# Nanobody mutants against YpbS

The target is YpbS, from Bacillaceae.

Target sequence: MSVHQAISEHSKNQHQIVSQFVGLEQERERAIAEALHLCQNEQFFSVEDINKITKEMNALAQKGIVPARQYVTVEMVKDYANKVNSKK

Starting nanobody, numbered sequentially along the chain: QVQLVESGGGLVQAGGSLRLSCTASGRTSSINIMAWFRQAPGKERDRVSAIDLRGGSTWYHDSVKGRFTISRDNAKNTVYLQMNSLKPEDTAVYYCAASTSYYVLSEDSFDYWGQGTQVTVSS

Modelled complex:
Amino acid sequence: MSVHQAISEHSKNQHQIVSQFVGLEQERERAIAEALHLCQNEQFFSVEDINKITKEMNALAQKGIVPARQYVTVEMVKDYANKVNSKK
Amino acid sequence: QVQLVESGGGLVQAGGSLRLSCTASGRTSSINIMAWFRQAPGKERDRVSAIDLRGGSTWYHDSVKGRFTISRDNAKNTVYLQMNSLKPEDTAVYYCAASTSYYVLSEDSFDYWGQGTQVTVSS
Repeated sequence: MSVHQAISEHSKNQHQIVSQFVGLEQERERAIAEALHLCQNEQFFSVEDINKITKEMNALAQKGIVPARQYVTVEMVKDYANKVNSKK
Repeated sequence: QVQLVESGGGLVQAGGSLRLSCTASGRTSSINIMAWFRQAPGKERDRVSAIDLRGGSTWYHDSVKGRFTISRDNAKNTVYLQMNSLKPEDTAVYYCAASTSYYVLSEDSFDYWGQGTQVTVSS
């Protein structure tokens, strides 16, 4: 494998990791918004779907070019819902 | 100081039905939610269904919607899971759980757990 091939393959790999991260970030944002909506409307919600995505993102972060994300707790969702309701 | 006792598990052929029961005893007035979880071999425990004991609102995992029905008998402190059209992938240990929280389905929010009852669906 030539030096030029190795550099080109490294660039491709980094691009694939970043692309996966962006997709997972969008899914995670959607899951957070859904949990918040359910919480605000006193409907059943969980953080498990959010944190399944977070776990996947943190596995990508082990490769070193994308950030880790904090796991979301039930208390974080409740706290955010209370702040939004009090501003209405 | 809440005890949960499950019953009704067993072996059934695909397409068949079972009804699980979970009876709560002790200081049950603080419980707001009862739920069923299940854990298949080699998998993480996951949510199946839940019921809000105050208002009667229900929740179902997408994999069981239309086949499973959760219900309650408040006089007996009992919830039921009617499982119809059973599939081999429904094979698992089913756990009853109870929470003092409102509307929260996350496993960590459930304070009381039953011992589990085995459901095996053969093809």

All structures and binding outcomes here are computed predictions, not laboratory measurements.

## 1. Mutant Ser109Tyr

The binder's Ser109, in CDR3, only grazes the target's Val74. Where Ser109Tyr is made, predicted affinity climbs, and this mutant becomes the current lead. The tyrosine packs against Val74 and hydrogen-bonds to the target's Glu75. Its ring and hydroxyl seem well matched to a helix that offers a nonpolar side chain beside an acidic one.

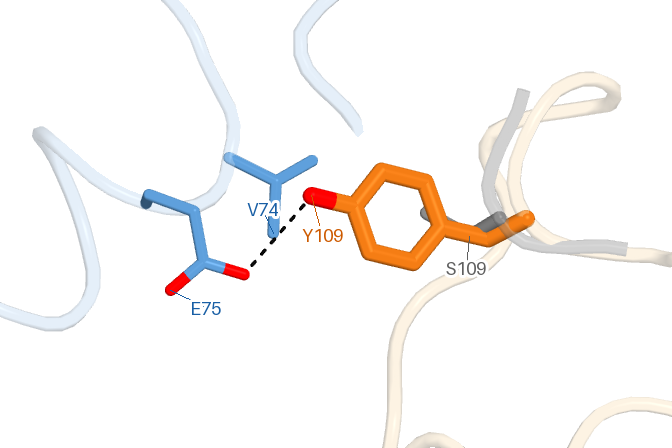
Ser109Tyr beside the target's Val74 and Glu75, with the old side chain gray, the new one orange and target residues blue. The close-ups each come from a single predicted structure, whose polar contacts are dashed; the text counts only contacts that most of the models share.

## 2. Mutant Tyr109Ala

The binder's Tyr109 now touches both Val74 and Glu75 on the target. After Tyr109Ala, the binder is predicted to bind more loosely, so tyrosine stays. The mutant has no reliable predicted pose, but a methyl group presumably cannot replace either the ring's packing or its hydrogen bond.

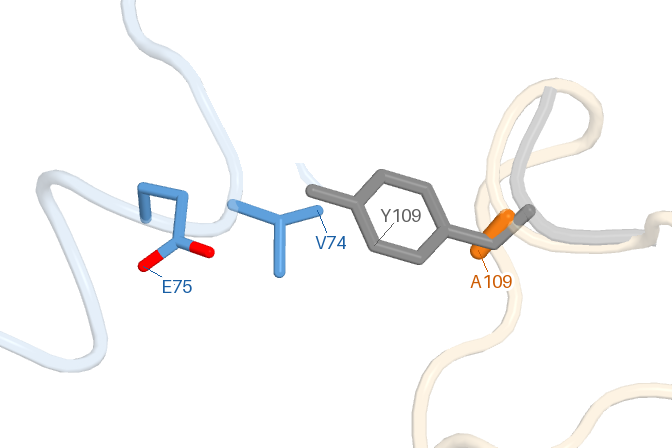
Tyr109Ala with the target's Val74 and Glu75.

## 3. Mutant Tyr103His/Tyr109Ile

In CDR3, Tyr103 lies against the target's Glu42, Gln43 and Phe44 and forms a backbone-to-backbone hydrogen bond with Phe45, while Tyr109 meets Val74 and Glu75. After Tyr103His/Tyr109Ile, the binder is predicted to hold the target far more loosely than the current lead does. No dependable pose emerges. Both tyrosines change at once, so their shares of the loss cannot be separated.

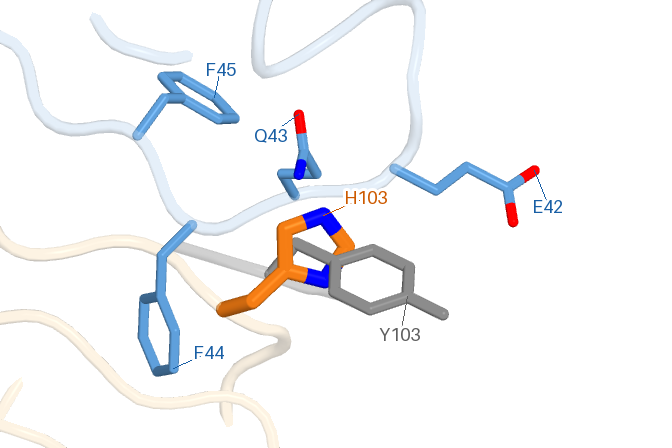
Tyr103His with the target's Glu42, Gln43, Phe44 and Phe45.

## 4. Mutant Tyr103Leu

This substitution changes only the binder's Tyr103, which rests on the target loop from Glu42 to Phe45. The predicted effect of Tyr103Leu is a large impairment, and the mutant is set aside. Its placement on the target is uncertain. Leucine is hydrophobic but has neither a flat ring nor a hydroxyl, which suggests that nonpolar bulk is not enough here.

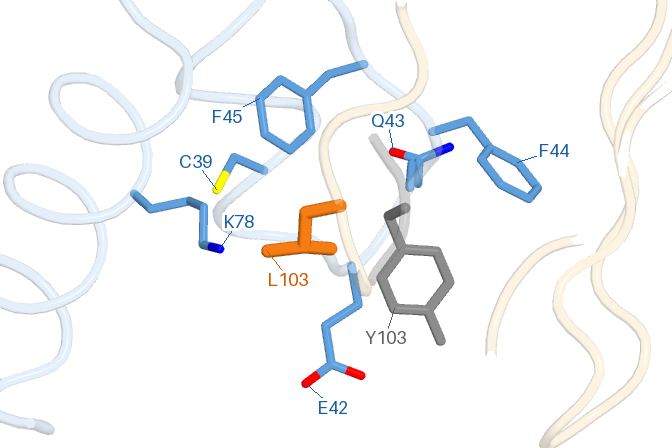
Tyr103Leu laid onto the earlier pose, with the target's Cys39, Glu42, Gln43, Phe44, Phe45 and Lys78.

## 5. Mutant Ser106Asn

Ser106, in CDR3, hydrogen-bonds to the backbone of the target's Val47. With Ser106Asn, modelled affinity rises, and the substitution joins Tyr109 in the current lead. Asparagine keeps that bond, adds one to the target's Ser46, and packs against Ser46 and Val74. The longer amide probably helps by reaching new partners without giving up the old one.

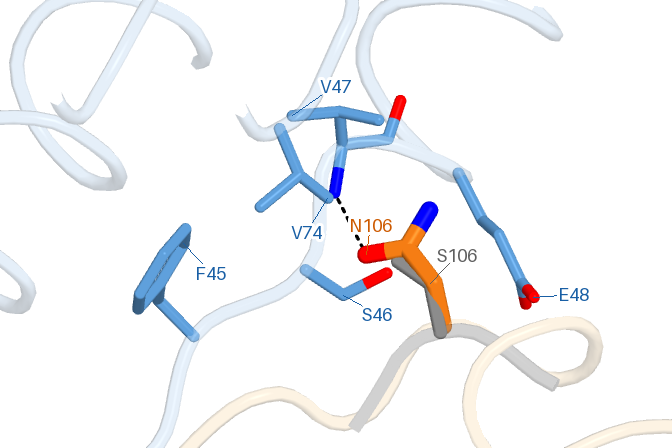
Ser106Asn with the target's Phe45, Ser46, Val47, Glu48 and Val74.

## 6. Mutant Tyr103Phe/Leu105Val

The binder's Tyr103 and Leu105 both touch the target's Phe44 and hydrogen-bond through their backbones to that of Phe45. After Tyr103Phe/Leu105Val, binding is expected to be much looser, and neither substitution is kept. No trustworthy pose is found. The lost hydroxyl, the shorter branched side chain at 105, or both could be responsible.

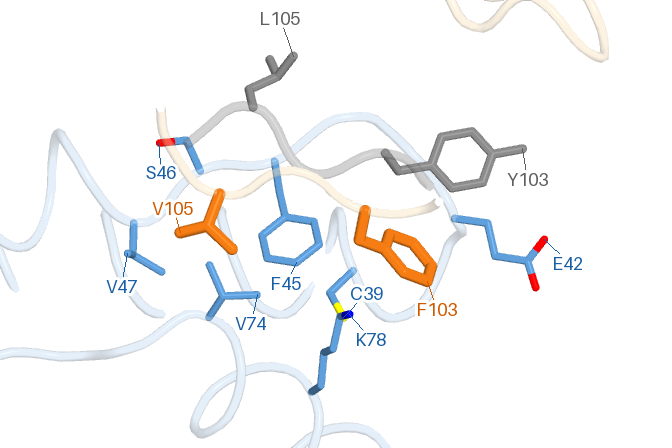
Tyr103Phe/Leu105Val laid onto the earlier pose, with the target's Cys39, Glu42, Phe45, Ser46, Val47, Val74 and Lys78.

## 7. Mutant Asp108Ser

Asp108, in CDR3, has no lasting contact with the target. After Asp108Ser, the binder is expected to grip less tightly than the current lead, which stands. Serine finds no steady partner either, although the binder's Leu105 gains packing against the target's Phe45. These contacts do not explain the loss.

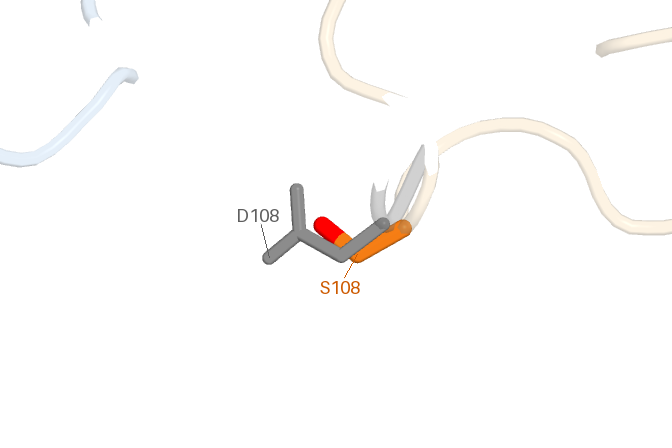
Asp108Ser, with no target residue near enough to draw.

## 8. Mutant Ser57Gln

Ser57, in CDR2, just brushes the target's Phe44. Ser57Gln is a probable improvement in predicted binding and is carried forward. Glutamine hydrogen-bonds to the backbone of the target's Glu42 and Phe44 and packs against Gln43 and Phe44. Its length apparently brings an amide within reach of the loop's exposed peptide groups. An unfavorable approach between the binder's Asp46 and the target's Glu48 also disappears.

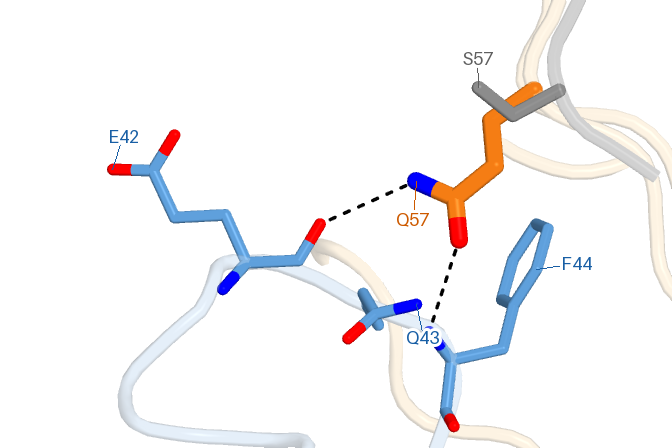
Ser57Gln with the target's Glu42, Gln43 and Phe44.

## 9. Mutant Val104Asn

Val104, in CDR3, sits against the target's Phe45 and Val74. Where Val104Asn is made, predicted affinity slips, so valine is retained. The pose shifts, leaving asparagine barely in reach of the target's Gln43. The binder's Arg47 trades its salt bridge with Glu48 for a bond to the Glu42 backbone, while Gln57 leaves its backbone partners for the target's Phe45 and Val74. A polar amide is probably a poor fit between two nonpolar side chains.

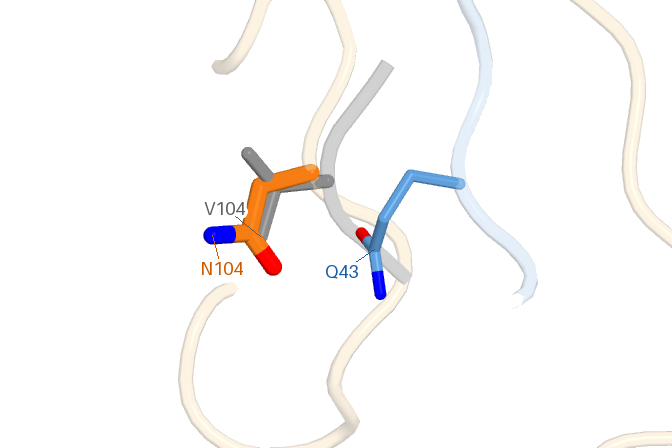
Val104Asn with the target's Gln43, the old binder laid onto the new pose.

## 10. Mutant Val104Asn/Glu107Arg

The binder's Val104 contacts the target's Phe45 and Val74, and its Glu107 makes a backbone hydrogen bond with Glu48. After Val104Asn/Glu107Arg, the binder is predicted to bind more weakly, and the current lead is unchanged. The contacts rearrange as with Val104Asn alone, and arginine finds no steady partner. A positive charge might seem suited to the target's Glu48, but it does not rescue this mutant.

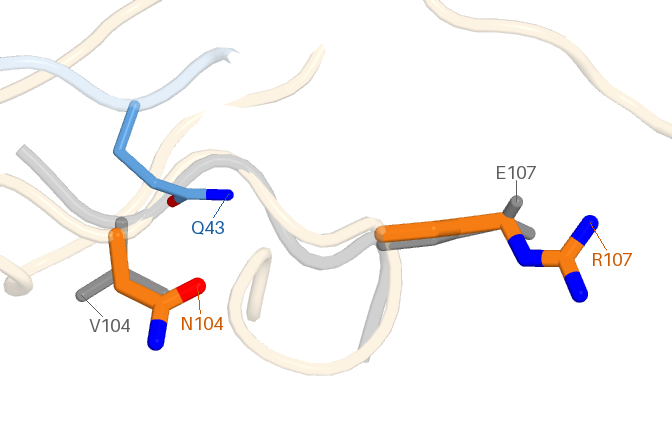
Val104Asn/Glu107Arg with the target's Gln43, the old binder laid onto the new pose.

## 11. Mutant Asp108Ser

In the current lead, which now carries Gln57, the binder's Asp108 lies near the like-charged Glu48 of the target. After Asp108Ser, the predicted hold is looser than the current lead's, so aspartate stays. Serine removes the repulsion but makes no stable contact, and the pose shifts, costing Arg47 its salt bridge and Gln57 its original hydrogen bonds. Since the substitution loses in both backgrounds, aspartate may help shape CDR3.

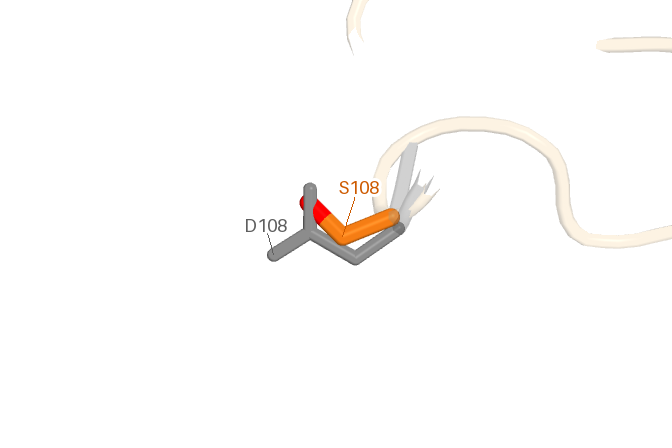
Asp108Ser, the old binder laid onto the new pose, with no target residue near enough to draw.

## 12. Mutant Asp52Gln

Asp52, in CDR2, packs against the target's Phe44. For predicted binding, Asp52Gln is probably a wash, and it is not adopted here. Glutamine touches the same ring, suggesting that this contact does not depend on a negative charge.

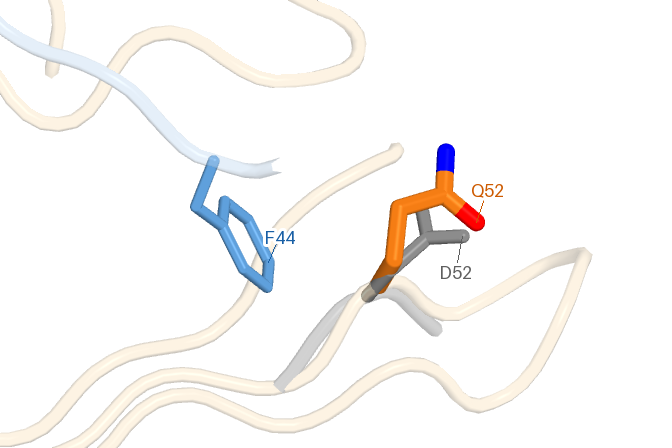
Asp52Gln with the target's Phe44.

## 13. Mutant Ala50Val

Ala50, also in CDR2, is another neighbor of the target's Phe44. With Ala50Val, computed affinity falls sharply, and alanine stays. The mutant cannot be placed with confidence. Valine's two extra methyl groups plausibly crowd the space that the target's ring occupies.

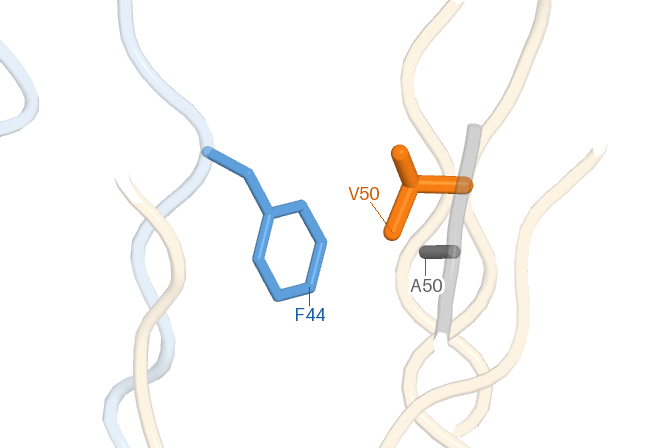
Ala50Val with the target's Phe44.

## 14. Mutant Asp52Gln/Tyr102Lys

The binder's Asp52 touches the target's Phe44, while Tyr102, in CDR3, has no consistent target contact. After Asp52Gln/Tyr102Lys, the binder is predicted to bind tighter, and both substitutions enter the current lead. Gln52 still packs on Phe44 and Lys102 only skims it, while the binder's Tyr103 loses its packing on Phe44 and Asn106 its packing on Val74.

Because Asp52Gln alone made little difference, the gain probably comes from Lys102 or from the pairing. These contacts do not account for it, though a more positive binder may suit the acidic residues around this site.

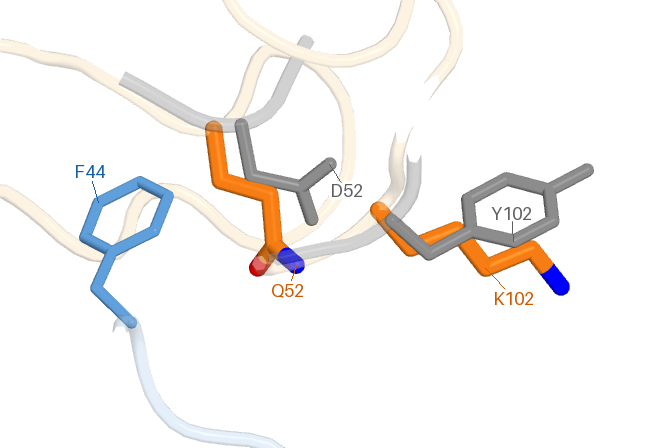
Asp52Gln/Tyr102Lys with the target's Phe44.

## 15. Mutant Tyr103Gly

The binder's Tyr103 now hydrogen-bonds to the target's Glu42, packs against Glu42 and Gln43, and keeps its backbone bond with Phe45. After Tyr103Gly, the modelled hold is far weaker than that of the current lead, which stands. No convincing pose remains. Glycine removes the whole side chain and may also loosen the backbone that pairs with the target.

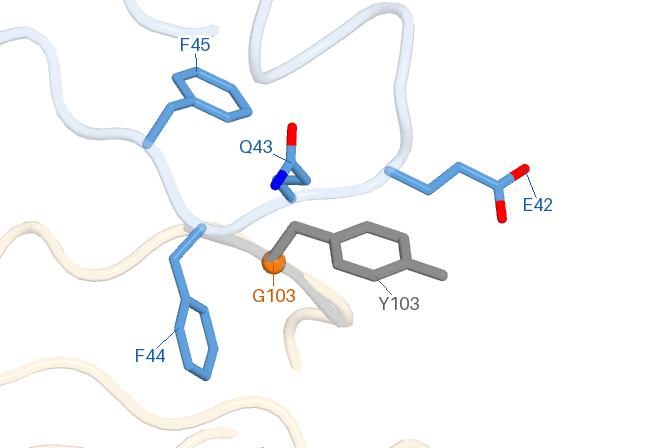
Tyr103Gly laid onto the earlier pose, with the target's Glu42, Gln43, Phe44 and Phe45.

## 16. Mutant Tyr103Asn

Here a small amide replaces the binder's Tyr103, which contacts the target's Glu42 and Gln43. Tyr103Asn is predicted to be a severe impairment and is dropped. The pose is again unresolved. Asparagine can form hydrogen bonds, but it probably lacks the reach and surface of tyrosine.

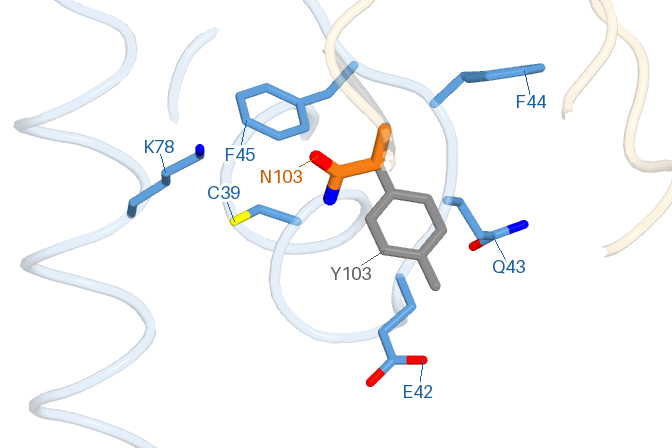
Tyr103Asn laid onto the earlier pose, with the target's Cys39, Glu42, Gln43, Phe44, Phe45 and Lys78.

## 17. Mutant Thr58Ile/Tyr103Gln

Thr58, in CDR2, lightly touches the target's Phe44, while Tyr103 engages Glu42, Gln43 and Phe45. Where Thr58Ile/Tyr103Gln is made, predicted affinity drops steeply, and neither change is kept. In a shifted pose, Ile58 only grazes the target's Phe44 and Lys78, and Gln103 moves its packing and backbone bond to Phe44. The binder's Arg47 loses its salt bridge. Earlier mutants make position 103 the likelier cause, although Thr58Ile is not tested alone.

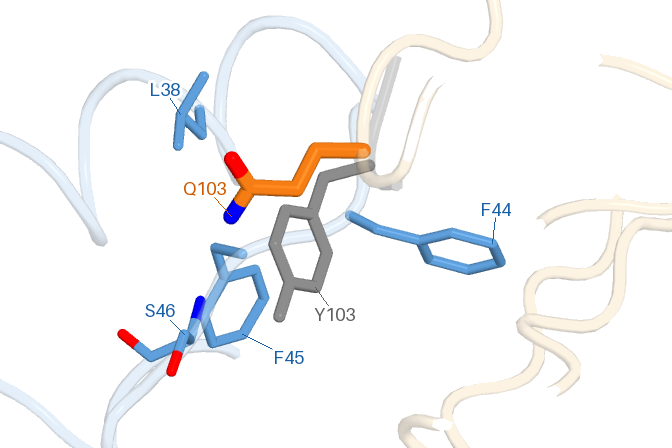
Tyr103Gln with the target's Leu38, Phe44, Phe45 and Ser46, the old binder laid onto the new pose.

## 18. Mutant Leu105Ile/Tyr109Gln

The binder's Leu105 packs on the target's Phe44 and pairs with the Phe45 backbone, while Tyr109 contacts Val74 and Glu75. After Leu105Ile/Tyr109Gln, the binder is expected to bind far more loosely, and the current lead stays. Isoleucine preserves leucine's contacts and Tyr103 regains Phe44, but Gln109 has no steady partner. That points toward the missing tyrosine, without excluding a cost from isoleucine.

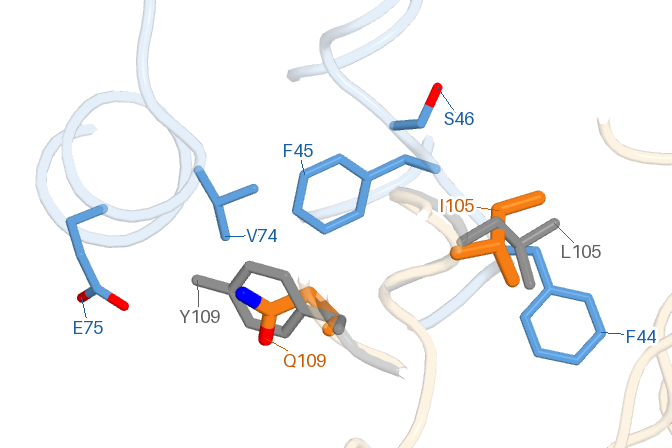
Leu105Ile/Tyr109Gln with the target's Phe44, Phe45, Ser46, Val74 and Glu75.

## The best design and what YpbS wants

The best design is mutant 14, carrying Asp52Gln/Ser57Gln/Tyr102Lys/Ser106Asn/Ser109Tyr. It is predicted to bind far better than the starting nanobody, with moderate confidence in the modelled interface.

Final sequence: QVQLVESGGGLVQAGGSLRLSCTASGRTSSINIMAWFRQAPGKERDRVSAIQLRGGQTWYHDSVKGRFTISRDNAKNTVYLQMNSLKPEDTAVYYCAASTSKYVLNEDYFDYWGQGTQVTVSS

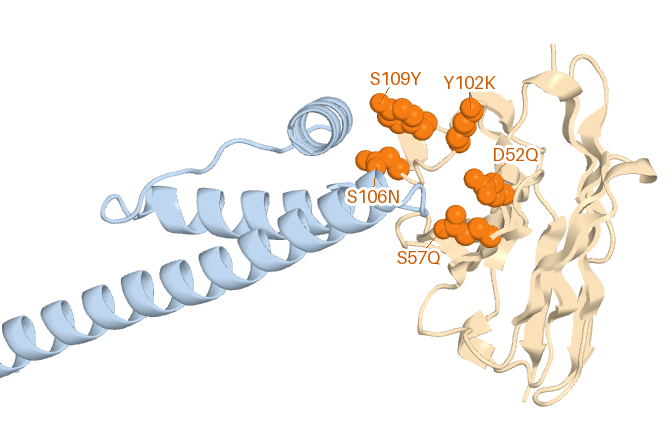
The final complex, with the target pale blue, the binder pale orange and side chains that differ from the start as orange spheres.

The predictions favor a binder that surrounds the target's Phe44, here with Ile33, Ala50, Gln52, Gln57, Trp59 and Leu105, and pairs the backbone of positions 103 and 105 with the target's Phe45. Position 50 appears to need a small side chain, while 52 accepts aspartate or glutamine. Tyrosine is favored at 103, where every mutant replacing it fares far worse, and at 109, where it spans the target's Val74 and Glu75.

They also favor nonpolar valine at 104, against the target's Phe45 and Val74, and amides at 57 and 106 that reach the target's backbone. Lysine at 102 is favored alongside Gln52, for uncertain reasons. The changes to avoid are replacing either tyrosine, enlarging Ala50, making Val104 polar, or swapping Asp108 for serine. Shifted poses that break the salt bridge from the binder's Arg47 to the target's Glu48 consistently come with weaker predicted binding.